# Side-chain replacements in an antibody Fv against a DUF3263 protein

The target was a DUF3263 domain-containing protein from Microbacteriaceae.

Target sequence (residues named without a prefix): MVAQPQYSSSPGDDLPEREQRILAFERQWWRHVGAKEDAIRSEFGLSAARYYQLLNAVIDLPAAVRHDPMLVRRLLRARDARTSARAAREFRTLPHDQESND

Starting Fv (heavy chain H: and light chain L:, each numbered sequentially): VH: QVHLVQSGAEVKKPGASVKVSCKASGYTLTTGSLHWVRQAPGQRLEWMGWIMLFFGITRYSQKFQDRVTITRDTSASTAYMELSSLRSEDTAVYYCALSVLLDDDSLKTIWGQGTMVTVSS VL: DIVMTQSPDSLAVSLGERATINCKSSQNLLDEFYVKNLLAWYQQKPGQPPKLLFYWASTRASGVPDRFSGSGSGTDFTLTISSLQAEDVAVYYCHQLLQIPDTFGGGTKVEIK

Modelled complex:
């Protein structure tokens, strides 16, 4: 018998079941982002916006880091990168007020 | 070691269906994603669809949506792809492929040996 | 569908020399949420299934020799073999994973000159 990781949720310690399933979904749905929203609706009963709001809160939880540290670290790094990239674009691309007369 | 072993070559007539199996050894088909990809002689790879194993979610290429069904039998550690209403242009090697993000966040991908399906007109 | 265009279609390179394979996508492959380019590279030898070389454009899969490197972002990607070996004779495919359906490039056949 070849051992493989057991990825059914850890016995319900620190992270509630829905949040565990959100992380499990993220580990498996790391591609096909355009098709992801329909799956979110069917699996969680959430809008994409609400799902991402919850995901963003979940990855700040110490319990989430304990549950799946490598996934949570990758998601946190991606969030930091998005914040930095957005700030750089907004600074560089903001229209000058005097040229935005319309 | 994880291996994917596919069912043997098939010869079919136009209009028939084919069901290709993909048996995993050393792995339970409960997590990761399993994809079906075909390759017609001398052509590029063509993605047909996948099953996201933990949730049981399937997604298909629009080209095949009406003709392909991907399923799995977890107790037999086997996935299946059934393609109906076969045409001569469906002649190809059909591959299954398992993709898993491991605990260290590295991607492991394993391919079956391929199954030749010949549709003779 | 996202169109993946590879160049060249075939490439003959002397042993020990550099081989460079280019892949261009019809759309930007950067997923801004994950901040990853959803591009993979595969090697396919005659009579064999494909073998994953790189994912996220530049992340090396396990067991891939150091002479291979993947680079690029957005719409332009490159696979480089720094010193071609005899066992590197194969067809190489790029693969986008951003949108369903996944699509592959037309392939680049690498041969020994």
């Amino acid at each position: 018998m070849v051992a493989q990781p057991q990825y059914s949720s850890s016995p319900g310690d620190d992270l509630p079941e829905r949040e565990q399933r959100i992380l499990a979904f993220e580990r498996q749905w790391w591609r096909h982002v355009g098709a992801k929203e329909d799956a979110i609706r069917s699996e969680f009963g959430l809008s994409a916006a609400r799902y991402y709001q919850l995901l963003n809160a979940v990855i700040d939880l110490p319990a989430a880091v304990r549950h799946d540290p490598m996934l949570v670290r990758r998601l946190l790094r991606a969030r930091d990168a998005r914040t930095s990239a957005r700030a750089a674009r907004e600074f560089r691309t903001l229209p000058h007020d005097q040229e935005s007369n319309d | 070691q994880v291996h994917l072993v596919q069912s043997g070559a098939e010869v079919k007539k136009p209009g028939a269906s084919v069901k290709v199996s993909c048996k995993a050894s050393g792995y339970t088909l409960t997590t990761g994603s399993l994809h079906w990809v075909r390759q017609a002689p001398g052509q590029r790879l063509e993605w047909m669809g996948w099953i996201m194993l933990f949730f049981g979610i399937t997604r298909y290429s629009q080209k095949f949506q009406d003709r392909v069904t991907i399923t799995r039998d977890t107790s037999a550690s086997t996935a299946y792809m059934e393609l109906s209403s076969l045409r001569s242009e469906d002649t190809a090697v059909y591959y299954c492929a398992l993709s898993v993000l491991l605990d260290d966040d590295s991607l492991k991908t394993i391919w079956g040996q391929g199954t030749m399906v010949t549709v003779s007109s | 569908d996202i169109v993946m265009t590879q160049s060249p279609d075939s490439l003959a390179v002397s042993l020990g020399e550099r081989a460079t394979i280019n892949c261009k996508s019809s759309q930007n492959l950067l997923d801004e949420f994950y901040v990853k380019n959803l591009l993979a590279w595969y090697q396919q030898k005659p009579g064999q299934p494909p073998k994953l070389l790189f994912y996220w454009a530049s992340t090396r899969a396990s067991g891939v020799p150091d002479r291979f490197s993947g680079s690029g972002s957005g719409t332009d990607f490159t696979l480089t073999i720094s010193s071609l070996q005899a066992e590197d004779v194969a067809v190489y495919y790029c693969h986008q994973l951003l949108q369903i359906p996944d699509t592959f490039g037309g392939g680049t056949k690498v041969e020994i000159k």

All structures and binding changes described here were model predictions, not experimental observations.

## H:G32E and L:D102S

The H:G32E, L:D102S mutant was disfavored by the calculation. H:Gly32 had made a backbone hydrogen bond to Gln28, which the glutamate only grazed. Serine gave up the hydrogen bond and packing between L:Asp102 and His32. The pose shifted, and H:Trp47 and H:Trp50 also left His32.

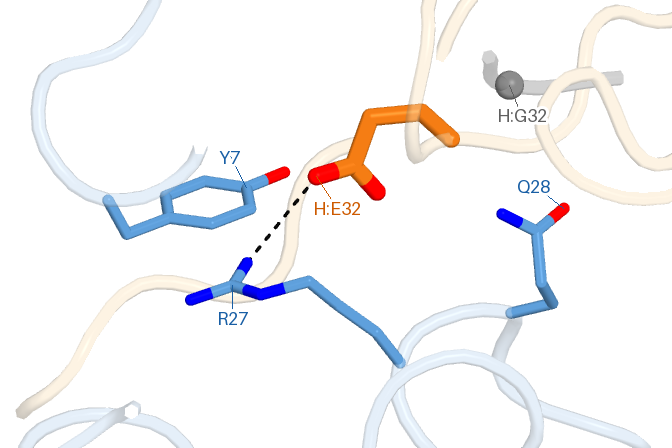
H:G32E near Arg27 and Gln28, with the old side chain gray, the new one orange and target residues blue. In every panel, a dashed line is a polar contact in that particular model; the text goes by what most predictions agree on, which may be fewer bonds.

## H:L107I and L:E32T

With H:L107I and L:E32T, predicted binding was essentially unchanged. Isoleucine lost the contact that H:Leu107 had made with Trp30, while L:32 stayed marginal near Arg82. H:Leu101 also left Trp30, and the salt bridge from H:Asp105 to Arg27 opened. The contacts did not explain why these losses cost so little.

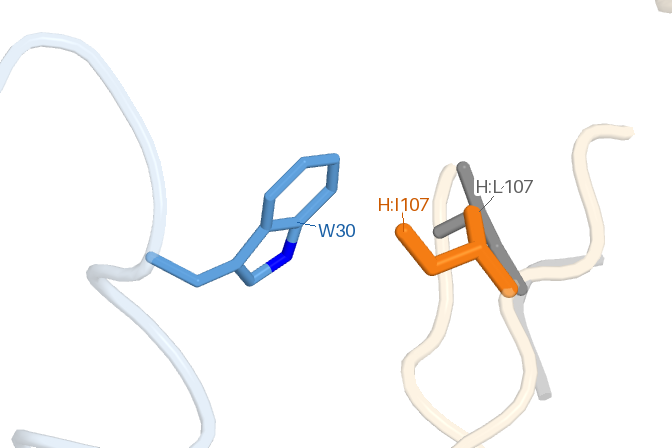
H:L107I beside Trp30.

## H:T30Y and L:I100H

Combining H:T30Y with L:I100H was expected to hurt. The tyrosine merely brushed Gln4, and histidine lay against His32 as L:Ile100 had. The damage may have been indirect, since H:Trp47 lost His32 and H:Ile57 lost Trp29 and Glu43.

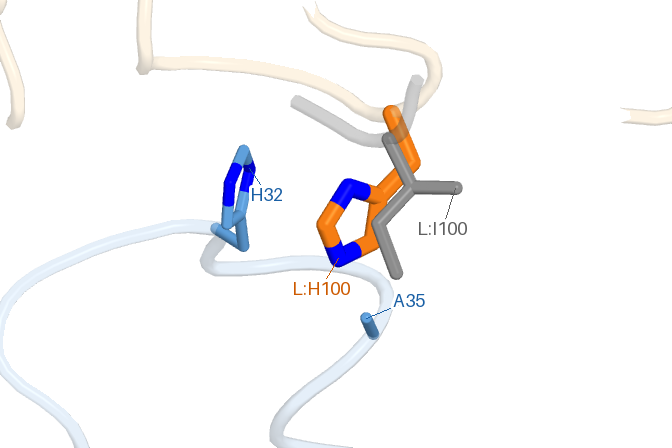
L:I100H with His32 and Ala35.

## H:F54Y and L:I100V

The calculation was indifferent to H:F54Y with L:I100V. Tyrosine settled against Ala24 and Gln28, which H:Phe54 had only skimmed, and valine preserved the contact with His32. Losses elsewhere, including the hydrogen bond from L:Tyr34 to Lys36, perhaps offset any gain.

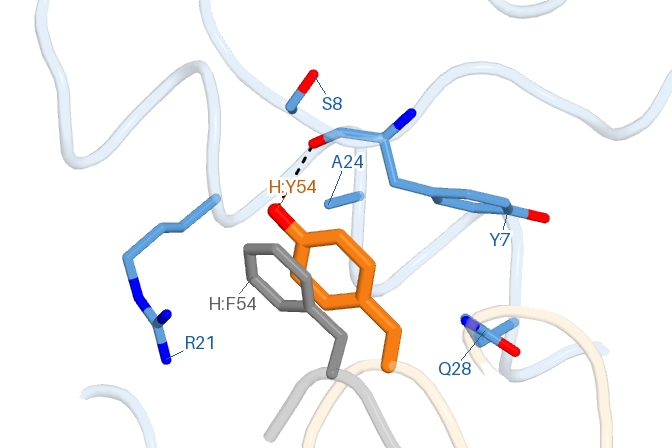
H:F54Y near Ala24 and Gln28.

## H:M52I and H:I57A

The mutant carrying H:M52I and H:I57A was predicted to bind more weakly. H:Met52 had spanned Phe25, Gln28 and Trp29, but the shorter, branched isoleucine missed Phe25. Alanine reached neither Trp29 nor Glu43, the partners of H:Ile57. Both replacements reduced the cover over an aromatic patch, a plausible reason for the loss.

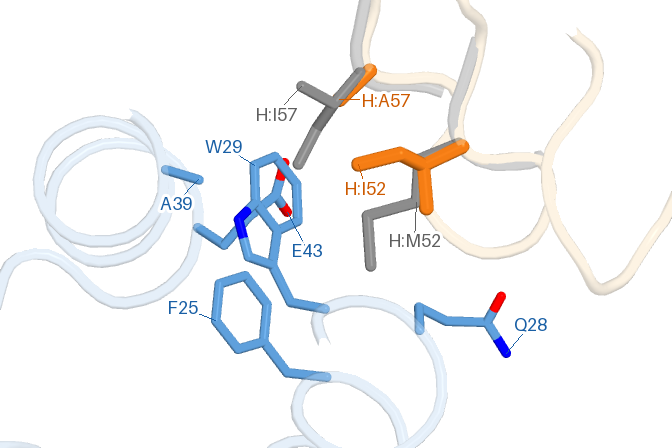
H:M52I and H:I57A facing Phe25, Gln28, Trp29 and Glu43.

## L:V35L and L:D102H

L:V35L with L:D102H was strongly disfavored by the calculation. L:Val35 had rested against Ala81 and Arg82, and L:Asp102 had hydrogen-bonded to His32. The mutant could not be placed reliably on the target, so its contacts were unknown. Crowding by leucine and loss of the carboxylate were both possible causes.

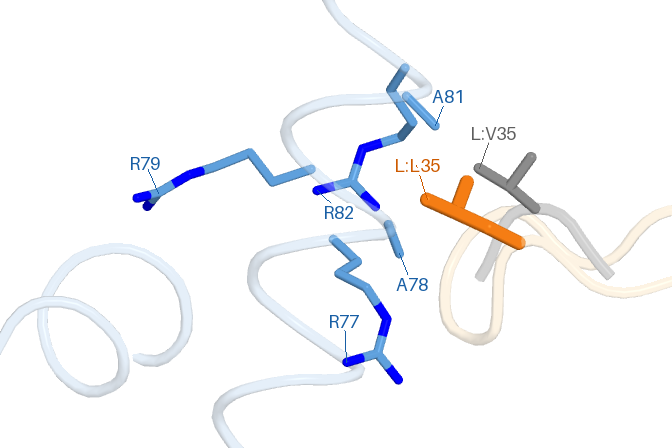
L:V35L laid onto the earlier design's pose, near Ala81 and Arg82.

## H:S99H and L:D31N

With H:S99H and L:D31N, the modelled interaction got stronger. H:Ser99 had scarcely reached Arg31, whereas the longer histidine hydrogen-bonded to it. In CDR-L1, asparagine traded the aspartate's contact with Val33 for a hydrogen bond to the Trp30 backbone; an amide can donate to a carbonyl, as a carboxylate cannot.

L:Leu38 and L:Leu98 also closed onto Arg31 and Val33, respectively. These gains apparently outweighed the loss of CDR-H3 bonds to Arg27, although neither replacement could be credited alone. This mutant became the working design.

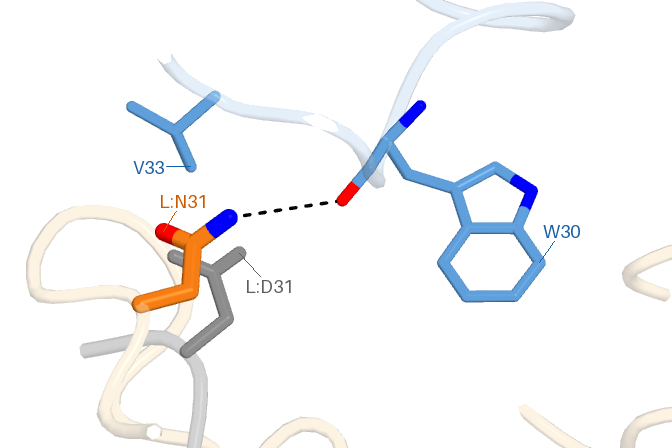
L:D31N beside Trp30 and Val33.

## H:T31S and H:I57V

H:T31S and H:I57V together were expected to hurt. Serine, like threonine, only skirted Gln28, while valine kept the isoleucine's contact with Trp29 and added Glu43. Each side chain lost a methyl's worth of bulk, but the contacts offered no clear explanation.

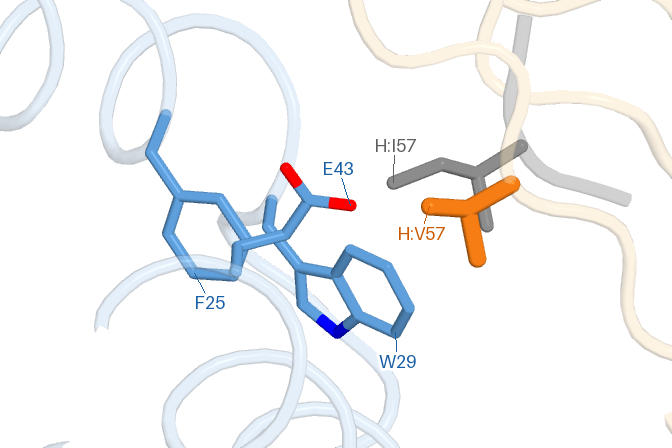
H:I57V with Phe25, Trp29 and Glu43.

## H:L107G and L:Q99S

The H:L107G, L:Q99S mutant was predicted to bind much more weakly. Glycine removed the leucine that had leaned on Trp30, and serine lost a faint contact with His32. H:Ile57 and H:Arg59 also came off Trp29. Since the earlier isoleucine mutant had lost the Trp30 contact without penalty, a cavity or a looser CDR-H3 seemed likelier causes than that contact alone.

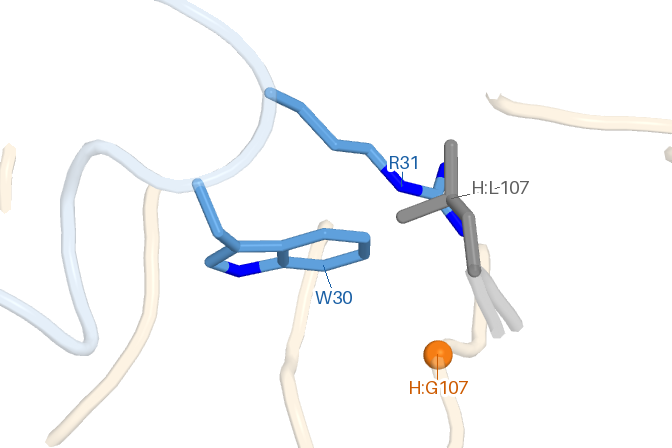
H:L107G near Trp30 and Arg31.

## H:F55R and H:R59T

The modelled interaction got weaker with H:F55R and H:R59T. H:Phe55 had lain across Ala24, Phe25 and Glu43. Arginine formed a salt bridge with Glu43 but brought its positive charge close to Arg21, while threonine lost H:Arg59's contact with Trp29. The ion pair probably could not repay both the repulsion and the lost packing.

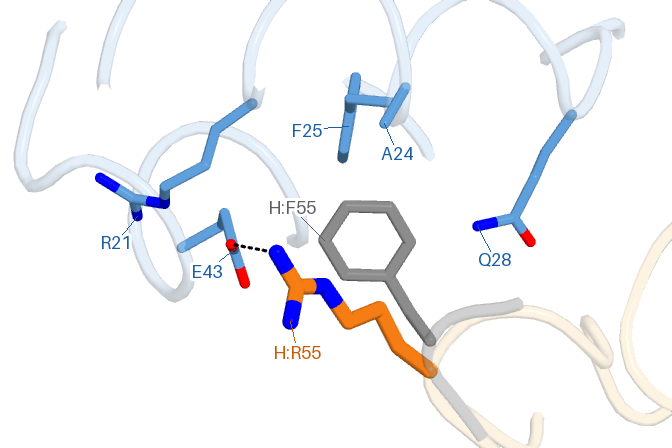
H:F55R among Arg21, Ala24, Phe25 and Glu43.

## L:Y34Q and L:I100S

The calculation disfavored L:Y34Q with L:I100S. L:Tyr34 had hydrogen-bonded to Glu26 while fitting against Trp30, Leu75 and Ala78; glutamine retained only Trp30. Serine still met His32 but lost the isoleucine's contact with Ala35. Both positions exchanged nonpolar surface for a smaller polar group, which likely loosened the fit.

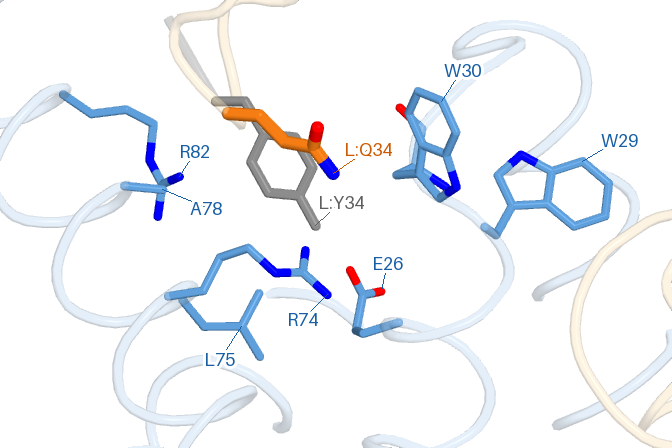
L:Y34Q with Glu26, Trp30, Leu75 and Ala78.

## H:F54L and L:D102E

The mutant with H:F54L and L:D102E was predicted to bind more tightly. Leucine kept the phenylalanine's contact with Gln28 but gave up Ala24. Glutamate preserved the aspartate's salt bridge to Arg31 and hydrogen bond to His32 and, being a methylene longer, also nestled against His32. H:Trp50 gained contact with Arg31.

A snugger fit around these target residues was a reasonable explanation, though the replacements were not tested separately. Both were carried into the working design.

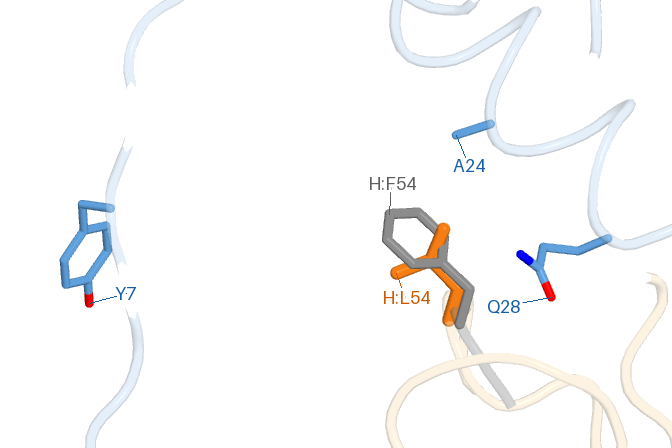
H:F54L near Ala24 and Gln28.

## H:L102G and L:F33Y

H:L102G with L:F33Y was expected to hurt considerably. H:Leu102 had been peripheral, as was the glycine. Tyrosine kept L:Phe33's contacts with Tyr52 and Arg82 but lost Leu55 and Leu75, suggesting that a hydroxyl suited this nonpolar site poorly. L:Asn31 also lost its bond to Trp30. Added flexibility in CDR-H3 may have contributed.

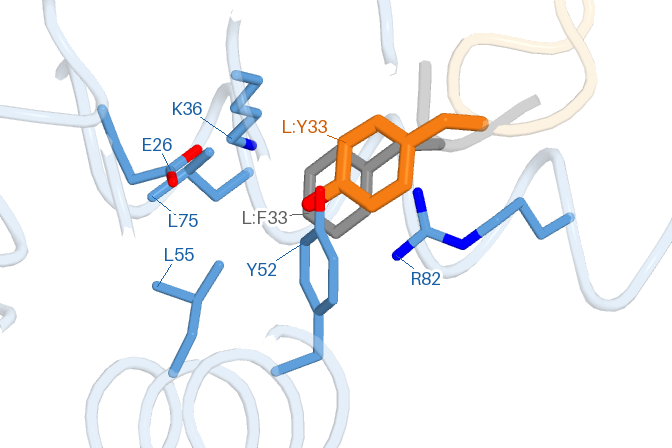
L:F33Y among Tyr52, Leu55, Leu75 and Arg82.

## L:N31R and L:Y34D

With L:N31R and L:Y34D, the modelled interaction got much weaker. Arginine maintained the hydrogen bond to the Trp30 backbone and added contact with Val33. Aspartate, however, kept only Ala78 of the tyrosine's partners, losing Glu26, Trp30 and Leu75. A short acid was presumably a poor fit for a largely nonpolar site bordered by Glu26, though the arginine could not be cleared of blame.

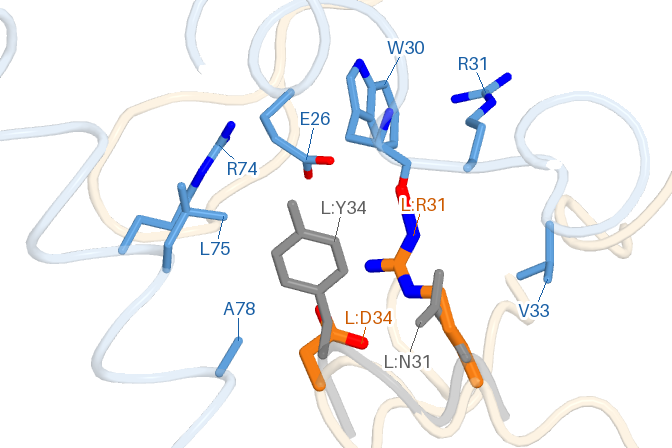
L:N31R and L:Y34D near Glu26, Trp30, Val33, Leu75 and Ala78.

## H:L102G and L:L97Q

Pairing H:L102G with L:L97Q was disfavored by the calculation. Glycine lost the leucine's slight touch on Arg27. L:Leu97 had contacted Trp30 and Arg31 and made a main-chain hydrogen bond with His32; glutamine kept only Arg31. A nonpolar side chain probably held this stretch of CDR-L3 in place better, although both mutants containing H:L102G had fared poorly.

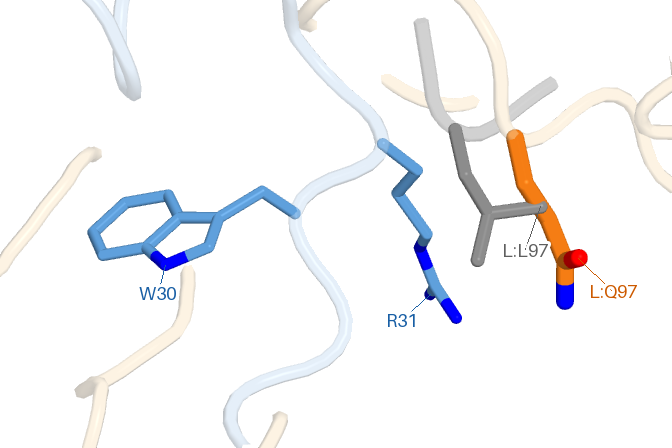
L:L97Q beside Trp30 and Arg31.

## The resulting Fv

The best design carried H:F54L, H:S99H, L:D31N and L:D102E. It was predicted to bind much more tightly than the starting Fv, with a confidently modelled interface.

Final sequence: VH: QVHLVQSGAEVKKPGASVKVSCKASGYTLTTGSLHWVRQAPGQRLEWMGWIMLLFGITRYSQKFQDRVTITRDTSASTAYMELSSLRSEDTAVYYCALHVLLDDDSLKTIWGQGTMVTVSS VL: DIVMTQSPDSLAVSLGERATINCKSSQNLLNEFYVKNLLAWYQQKPGQPPKLLFYWASTRASGVPDRFSGSGSGTDFTLTISSLQAEDVAVYYCHQLLQIPETFGGGTKVEIK

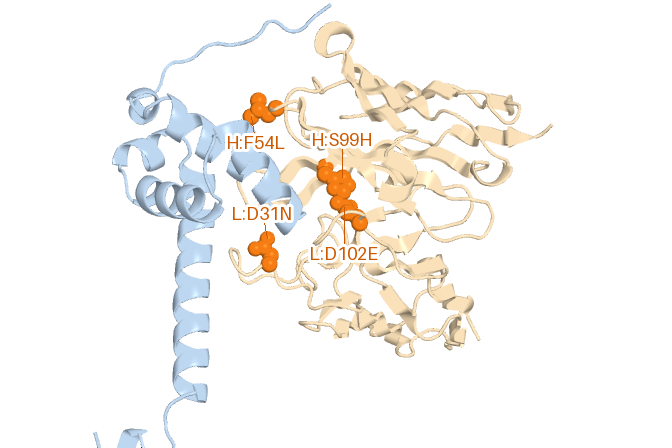
The whole final complex, with the target pale blue, the binder pale orange and side chains that differ from the start as orange spheres.

## What the predictions favored

The interface centred on the target loop from Trp29 to His32. Around it, the predictions favored well-placed polar groups: histidine at H:99 for Arg31, asparagine at L:31 for the Trp30 backbone, and glutamate at L:102 for Arg31 and His32. Because replacements came in pairs, each preference remained an inference.

The surrounding surface called mainly for nonpolar bulk. H:Met52, H:Phe55 and H:Ile57 covered the Phe25–Trp29 patch, H:Trp47 and H:Trp50 met His32, and L:Leu97 and H:Leu107 flanked Trp30. L:Phe33 and L:Tyr34 filled the site around Leu75, with the tyrosine also bonding to Glu26. Aliphatic residues suited L:100, while H:54 accepted several side chains.

The predictions argued against shrinking these packing residues substantially or making them polar, putting a positive charge near Arg21, or removing the acid at L:102. They also favored keeping H:Gly32 and not introducing glycine at H:102 or H:107.